The target is a hemerythrin-like domain-containing protein from a Syntrophomonadaceae bacterium.

Target sequence: MSQEVAAIYTGILEQVMRVEKLKRALSKQILTVKDKKRRLDLICKFLEYDLNKHQLFEQAAVIALSNGEDSIAQHIQALYEPFGDGELIERIRKELGYTHRFIQVMDKAKNQPELLSFTERRMVQEISKYVLAQCRLYTQLKA

Starting minibinder: MNLMLKNERQIEILLKFHLSELGIIGYDSKASDEFAKKQVKEFKKFKKENGLKNDLDAIFKFAKYMAKFY

Backbone model:
Amino acid sequence: MSQEVAAIYTGILEQVMRVEKLKRALSKQILTVKDKKRRLDLICKFLEYDLNKHQLFEQAAVIALSNGEDSIAQHIQALYEPFGDGELIERIRKELGYTHRFIQVMDKAKNQPELLSFTERRMVQEISKYVLAQCRLYTQLKA
Amino acid sequence: MNLMLKNERQIEILLKFHLSELGIIGYDSKASDEFAKKQVKEFKKFKKENGLKNDLDAIFKFAKYMAKFY
């Protein structure tokens, strides 16, 4: 195994931790903001960081599998469900797709709420509940 | 297949990541950085005592071992 692979992987993890730090900073704002439109905007930003995290793990998984780095792939698989060896990249890409869709729905809720379908209104509620639960977890972590 | 991380900074980054993902430490503080840094010696002891040869695998196993106590 080359040190280039190790350096690339640790560089990706540094970026993931930077993303998580930004999500933690947003978490405090999301939990305290009173303006609904501002909250939707902050939730969109939180989800954009989630998207970036999934993109980083997709990059890490592709590099690991291309280089036969089973330990790296196994660690990423544990983050995305332990089942289905050889399905890791598809699982990550599914999460990318969901997150991209969540961002589209929340951006629509922020900018064009009158155009929300019934299904999209339900999605706004569920996405908001998910993000708020994550924000509460981030504010409870030791610094 | 026996990966040896030659840079203690790489070990610190991997430890910080796995301990953060397990909820033992936060992602974004001086305290989290210092905690991960302090764990390098304990990691190396754990790796040696358990006969582990791959640093990536050893770091993951060490983080899971620590999770039993937190």

All structures and outcomes below are computed predictions, not measurements.

## Variant 1: position 54

In the predictions, changing binder asparagine 54 to isoleucine appeared to be neutral, and the starting design remained the parent, the base for further edits. This loop asparagine only grazed target Ser71, and isoleucine made no lasting contact. Elsewhere, binder Leu3 gained contacts with target Ser2, Ala6 and Ser71, and binder Glu21 no longer sat close to the like-charged target Glu20, without net benefit.

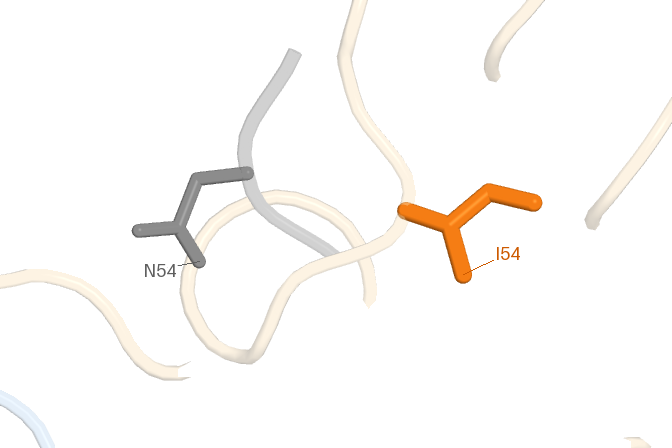
Asparagine 54 to isoleucine, with the parent laid onto the new pose: the old side chain is gray, the new one orange, and target residues, blue in the close-ups, are too distant to appear here. In every panel, a dashed line is a polar contact in that particular model; some don't hold up in repeat predictions, and the text doesn't count them.

## Variant 2: positions 17, 19 and 46

Our model suggested that phenylalanine 17 to tyrosine, leucine 19 to phenylalanine and phenylalanine 46 to tyrosine together left recognition of the target about the same. The parent was kept. Of these positions, only Phe17, in helix 1, had steady contacts, lying against the hydrophobic target residues Leu13, Met17, Phe57 and Leu79. The variant could not be placed reliably, so how that patch accommodated a hydroxyl remained unknown.

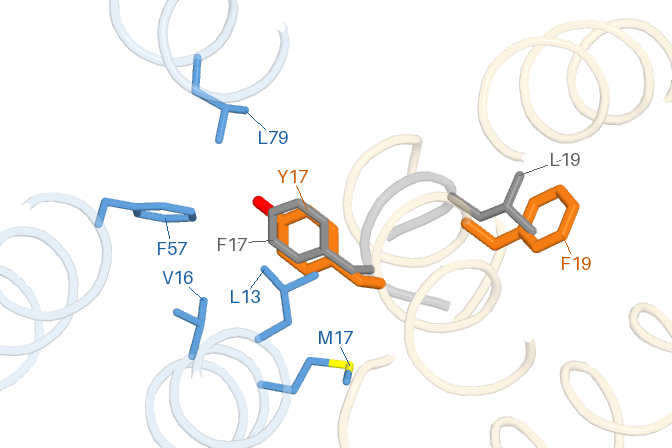
Phenylalanine 17 to tyrosine and leucine 19 to phenylalanine, with target Leu13, Val16, Met17, Phe57 and Leu79.

## Variant 3: position 27

With tyrosine 27 changed to lysine, the binder was predicted to hold the target less firmly, and the edit was dropped. The parent's loop tyrosine rested against target Glu20, Tyr138 and Leu141. Lysine could in principle pair with the glutamate, but it lacks a broad ring for packing. That loss may have mattered more, though the new pose was uncertain.

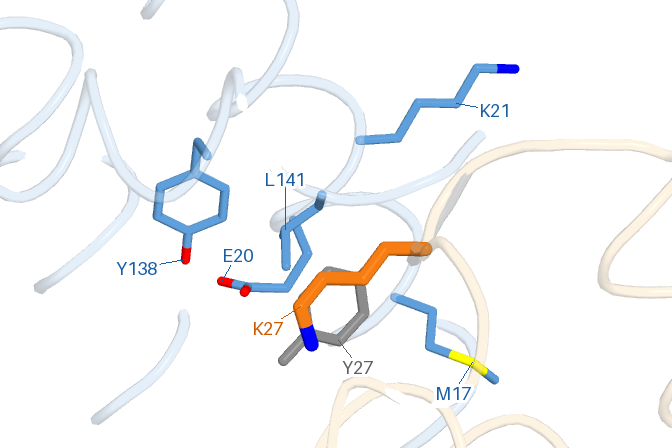
Tyrosine 27 to lysine, with target Met17, Glu20, Lys21, Tyr138 and Leu141.

## Variant 4: positions 10 and 32

Glutamine 10 to isoleucine with serine 32 to leucine appeared to compromise modelled binding, so the parent stood. Binder Gln10, in helix 1, had leaned on target Thr10, while Ser32, in helix 2, only brushed target Ala143. Both edits replaced polar groups with branched hydrocarbons, but no dependable pose emerged, and neither could be singled out.

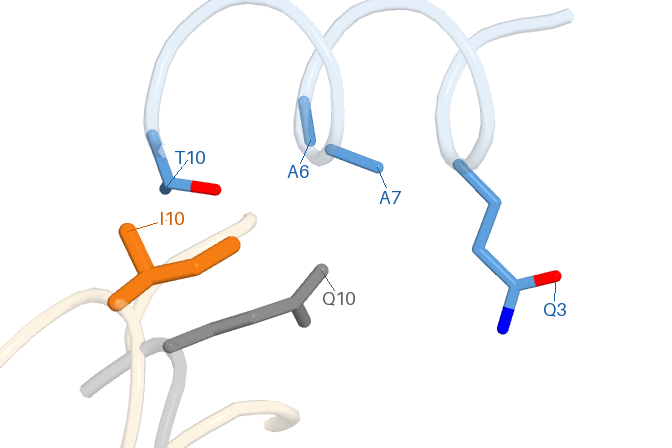
Glutamine 10 to isoleucine, with target Gln3, Ala6, Ala7 and Thr10.

## Variant 5: positions 9, 21 and 57

The model suggested that arginine 9 to lysine, glutamate 21 to arginine and aspartate 57 to glutamate together hindered recognition, and none was kept. In the parent, Arg9 formed a salt bridge with target Glu14, Glu21 sat near target Glu20, and Asp57 scarcely reached target His75. Reversing the charge at position 21 could have relieved a repulsion, but any benefit was apparently outweighed, perhaps by arginine's bulk or lysine's shorter reach. The pose was too uncertain to tell.

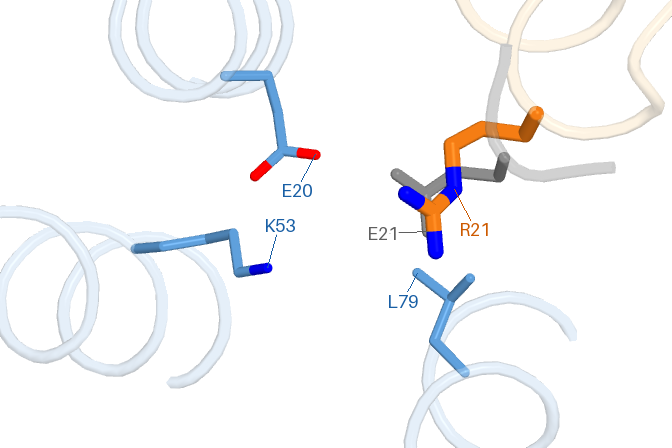
Glutamate 21 to arginine, with target Glu20, Lys53 and Leu79.

## Variant 6: position 13

With isoleucine 13 changed to leucine, the binder's computed hold on the target weakened, and the parent was retained. Binder Ile13, in helix 1, fitted against target Thr10 and Glu14. Leucine is the same size but branches farther from the backbone, which suggested that shape mattered here, although there was no trustworthy pose to confirm it.

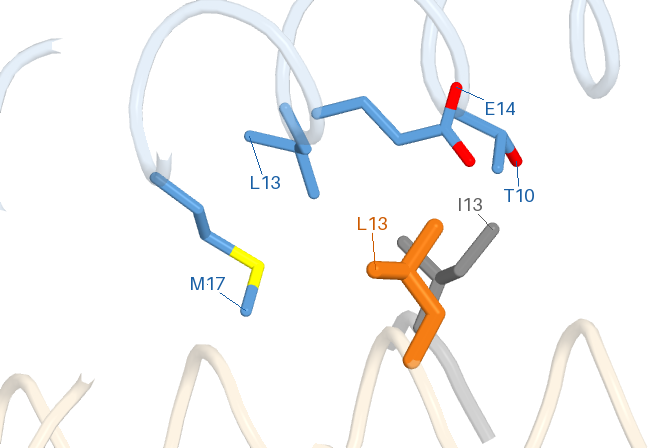
Isoleucine 13 to leucine, with target Thr10, Leu13, Glu14 and Met17.

## Variant 7: positions 1, 4, 10 and 13

Methionine 1 to glutamine, methionine 4 to glutamate, glutamine 10 to methionine and isoleucine 13 to valine together appeared to boost predicted binding. This variant became the parent.

In the binder's opening loop, Gln1 hydrogen-bonded to target Ser71, including its backbone, where methionine had made no stable contact. Position 4 went from grazing target Gln3 to forming a backbone hydrogen bond with it. In helix 1, Met10 kept glutamine's contact with target Thr10 and added Ala6 and Ala7, a surface of small side chains that plausibly suited a flexible, nonpolar partner. Binder Val13 still met target Thr10 and Glu14, and it retained the branching near the backbone that leucine lacked. No single edit could be credited.

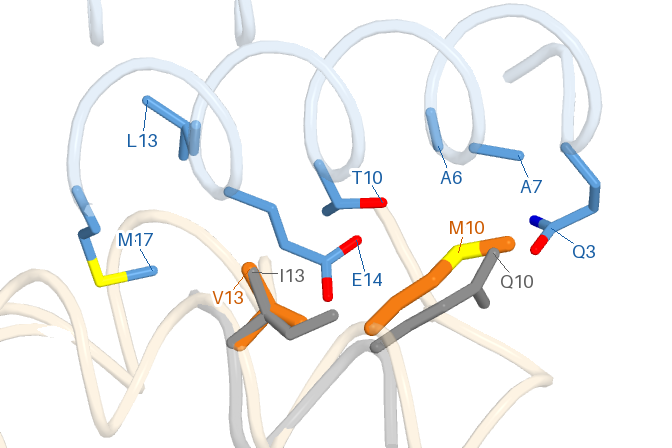
Glutamine 10 to methionine and isoleucine 13 to valine, with target residues including Ala6, Ala7, Thr10 and Glu14.

## Variant 8: positions 3, 5, 6 and 27

Our model suggested that leucine 3 to tyrosine, leucine 5 to phenylalanine, lysine 6 to isoleucine and tyrosine 27 to phenylalanine severely hindered recognition. All were discarded.

In the parent's opening loop, Leu3 lay against target Met1, Leu5 skimmed target Gln3 and Ala6, and Lys6 met target Gln3 through packing and a backbone hydrogen bond. Binder Tyr27 nestled among target Met17, Glu20, Lys21, Arg24, Tyr138 and Leu141. Crowding the opening loop or removing the tyrosine hydroxyl could each have hurt, but the edits came together and gave no reliable pose.

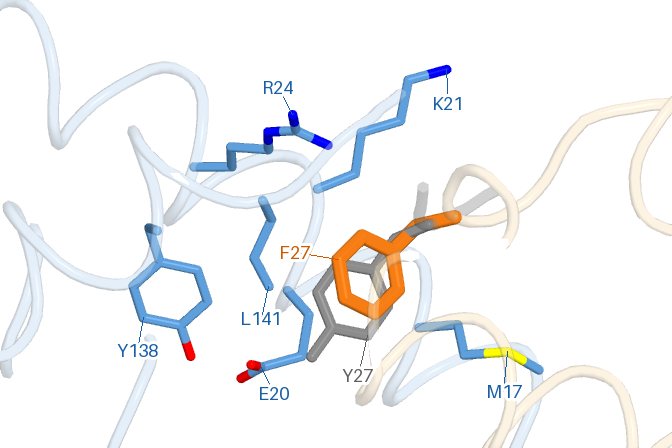
Tyrosine 27 to phenylalanine, with target Met17, Glu20, Lys21, Arg24, Tyr138 and Leu141.

## Variant 9: position 42

With glutamate 42 changed to asparagine, the binder was expected to hold the target about as firmly, and the parent stayed. Neither side chain at this helix 2 position engaged the target steadily, consistent with the charge mattering little.

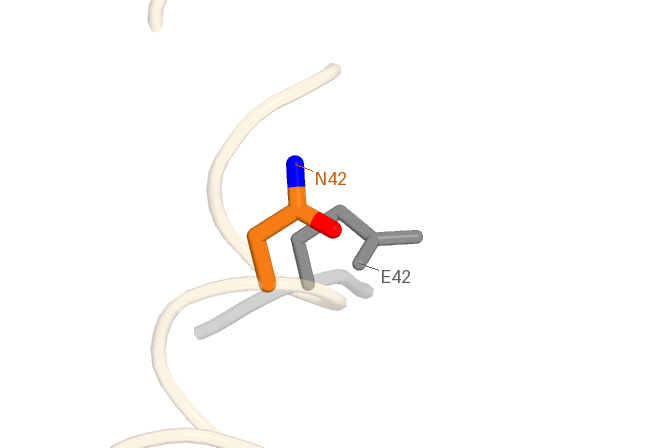
Glutamate 42 to asparagine, with no target residue near enough to draw.

## Variant 10: positions 7 and 16

In the predictions, asparagine 7 to aspartate with lysine 16 to arginine appeared to boost binding, and both were carried forward. Binder Arg16, in helix 1, preserved lysine's packing against target Met17 and added a salt bridge to target Glu14. Arginine's longer reach and broad charged tip probably let it serve both neighbors. Loop residue Asp7 gained only a glancing contact with target Gln3, and binder Gln1 lost a hydrogen bond to target Ser71. The salt bridge was the likeliest explanation, though the edits were not tested apart.

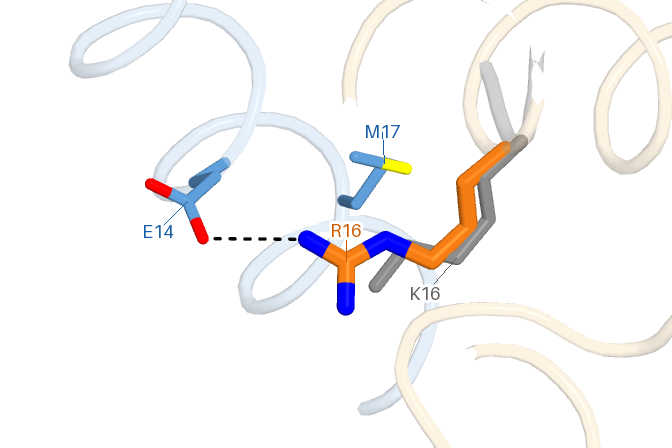
Lysine 16 to arginine, with target Glu14 and Met17.

## Variant 11: position 29

The model indicated that serine 29 to tyrosine greatly hindered recognition, so serine was kept. In the parent, this helix 2 residue made only faint contact with target Lys21. A large ring may not have fitted so close to the binder loop carrying Tyr27, but without a credible pose, crowding remained an inference.

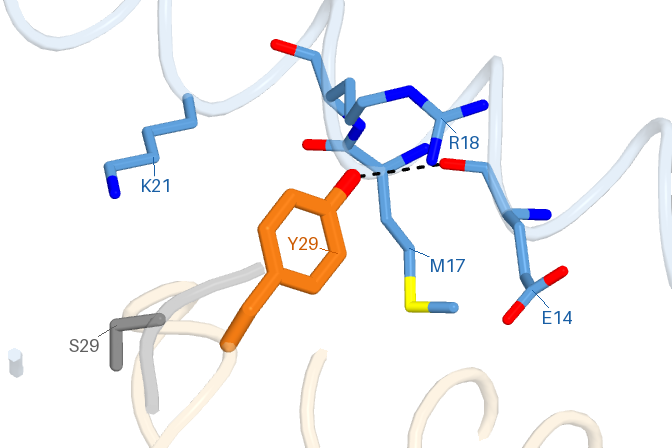
Serine 29 to tyrosine, with target Glu14, Met17, Arg18 and Lys21.

## Variant 12: position 60

With phenylalanine 60 changed to glutamate, the binder was predicted to hold the target more firmly, and it became the parent. Binder Phe60, in helix 3, had touched target His75 in the starting design but by now had no persistent contact, and glutamate made none either. Elsewhere, binder Asp28 gained a salt bridge with target Arg18. The benefit was presumably indirect, perhaps through overall charge or a shift in how the binder sat.

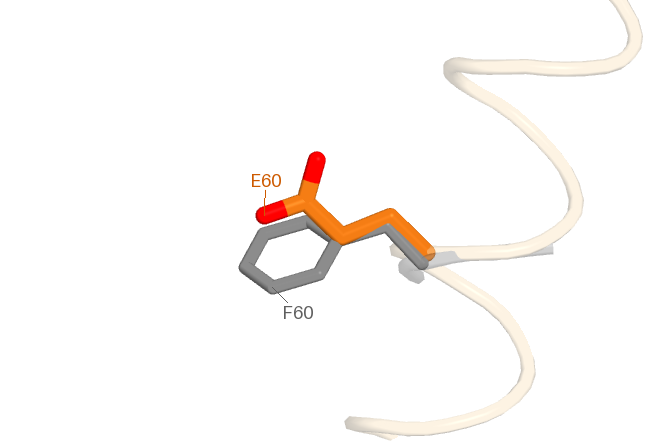
Phenylalanine 60 to glutamate, with no target residue within drawing range.

## Variant 13: position 43

Phenylalanine 43 to tyrosine appeared to strengthen computed binding and was adopted. Neither ring at this helix 2 position made lasting contact with the target. Binder Leu5 settled against target Met1, while binder His18 lost its packing with target His75 and binder Asn54 lost a hydrogen bond to target Ser71. These mixed changes did not explain the gain.

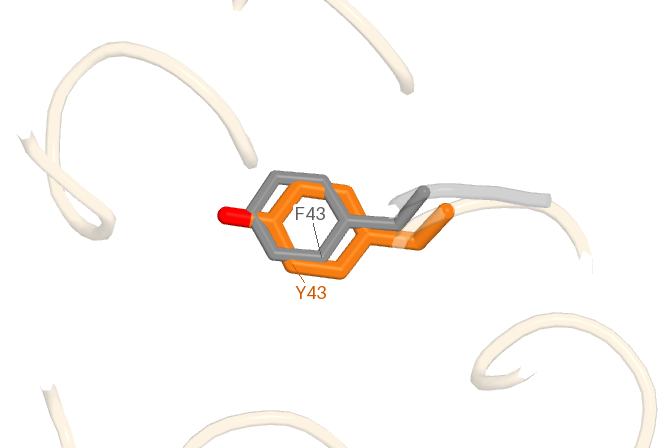
Phenylalanine 43 to tyrosine, with no target residue close enough to show.

## Variant 14: position 5

Our model suggested that leucine 5 to isoleucine hindered recognition, and the parent was unchanged. Binder Leu5 had packed against target Met1, which isoleucine hardly reached. Binder Glu4 and Lys6 also lost their backbone hydrogen bonds to target Gln3, and Lys6 lost its packing there. Branching next to the backbone may have reshaped the loop, at a cost that a new contact between binder Met10 and target Met1 did not repay.

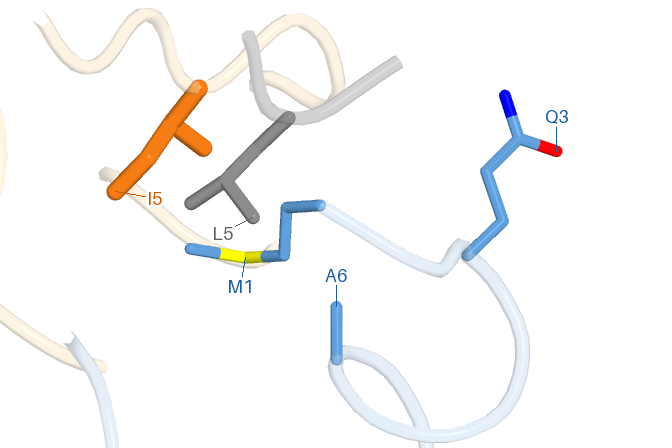
Leucine 5 to isoleucine, with target Met1, Gln3 and Ala6.

## Variant 15: positions 2, 59 and 65

With asparagine 2 changed to serine, isoleucine 59 to valine and tyrosine 65 to glutamate, the modelled binder held the target more firmly and became the parent. None of these positions, in the opening loop and helix 3, had steady target contacts before or after. Binder Asn54 regained its hydrogen bond to target Ser71, but binder Leu3 and Leu5 came off target Met1, and binder Asp28 lost its bridge to target Arg18. The contacts offered no clear cause.

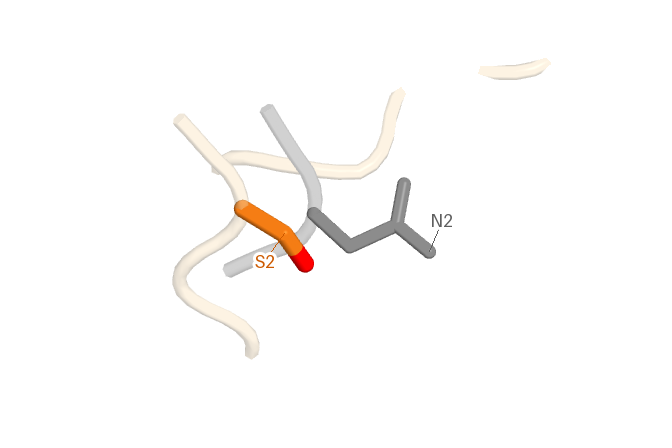
Asparagine 2 to serine, with the target too distant to be drawn.

## Variant 16: positions 10, 27 and 56

Methionine 10 to lysine, tyrosine 27 to tryptophan and leucine 56 to lysine appeared to compromise predicted binding severely, and the parent was kept. Binder Met10 had covered target Ala6, Ala7 and Thr10, and binder Tyr27 had met target Met17, Glu20, Lys21 and Leu141. Binder Leu56, in helix 3, had sat among target Tyr9, Ser71, Ile72 and His75. Putting charges in place of nonpolar packing while enlarging the ring could have disrupted any of these sites, and the pose was unresolved.

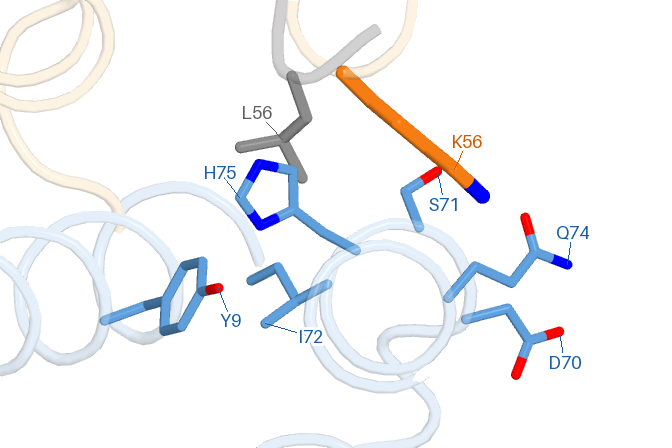
Leucine 56 to lysine, laid onto the parent's pose, with target residues including Tyr9, Ser71, Ile72 and His75.

## The resulting design

Variant 15 was the best overall, with a confidently modelled interface and far better predicted binding than the starting design.

Final sequence: QSLELKDERMIEVLLRFHLSELGIIGYDSKASDEFAKKQVKEYKKFKKENGLKNDLDAVEKFAKEMAKFY

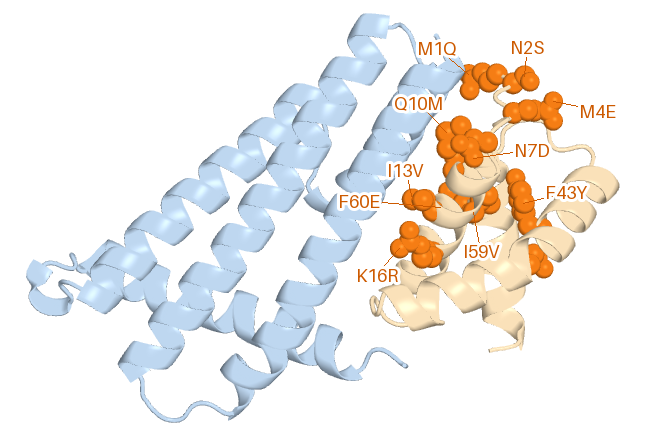
The final complex, with the target pale blue, the binder pale orange, and side chains that differ from the start as orange spheres.

## What the predictions favored

The predictions favored a nonpolar face on binder helix 1: flexible Met10 over target Ala6, Ala7 and Thr10, a beta-branched residue at 13, Leu14 against target Thr10, and aromatic Phe17 against target Leu13, Met17 and Leu79. At its edges, binder Arg16 paired with target Glu14 and binder His18 hydrogen-bonded to target His75.

Around that helix, the best design kept Tyr27 against target Met17, Glu20, Lys21 and Leu141, a backbone hydrogen bond from Gly26 to target Lys142, and hydrophobic Leu56 beside target Tyr9 and Ile72. Its opening loop held target Gln3 through backbone hydrogen bonds from positions 4 and 6. Away from the interface, binder Glu60 and Tyr43 each improved predicted binding.

The single edits argued against isoleucine at binder position 5, leucine at 13, lysine at 27 and especially tyrosine at 29. Lysines at 10 and 56 and other rings at 27 were disfavored only in combinations, though every variant that replaced Tyr27 fared worse. The like-charge pairing of binder Glu21 with target Glu20 persisted, and position 21 was never edited alone.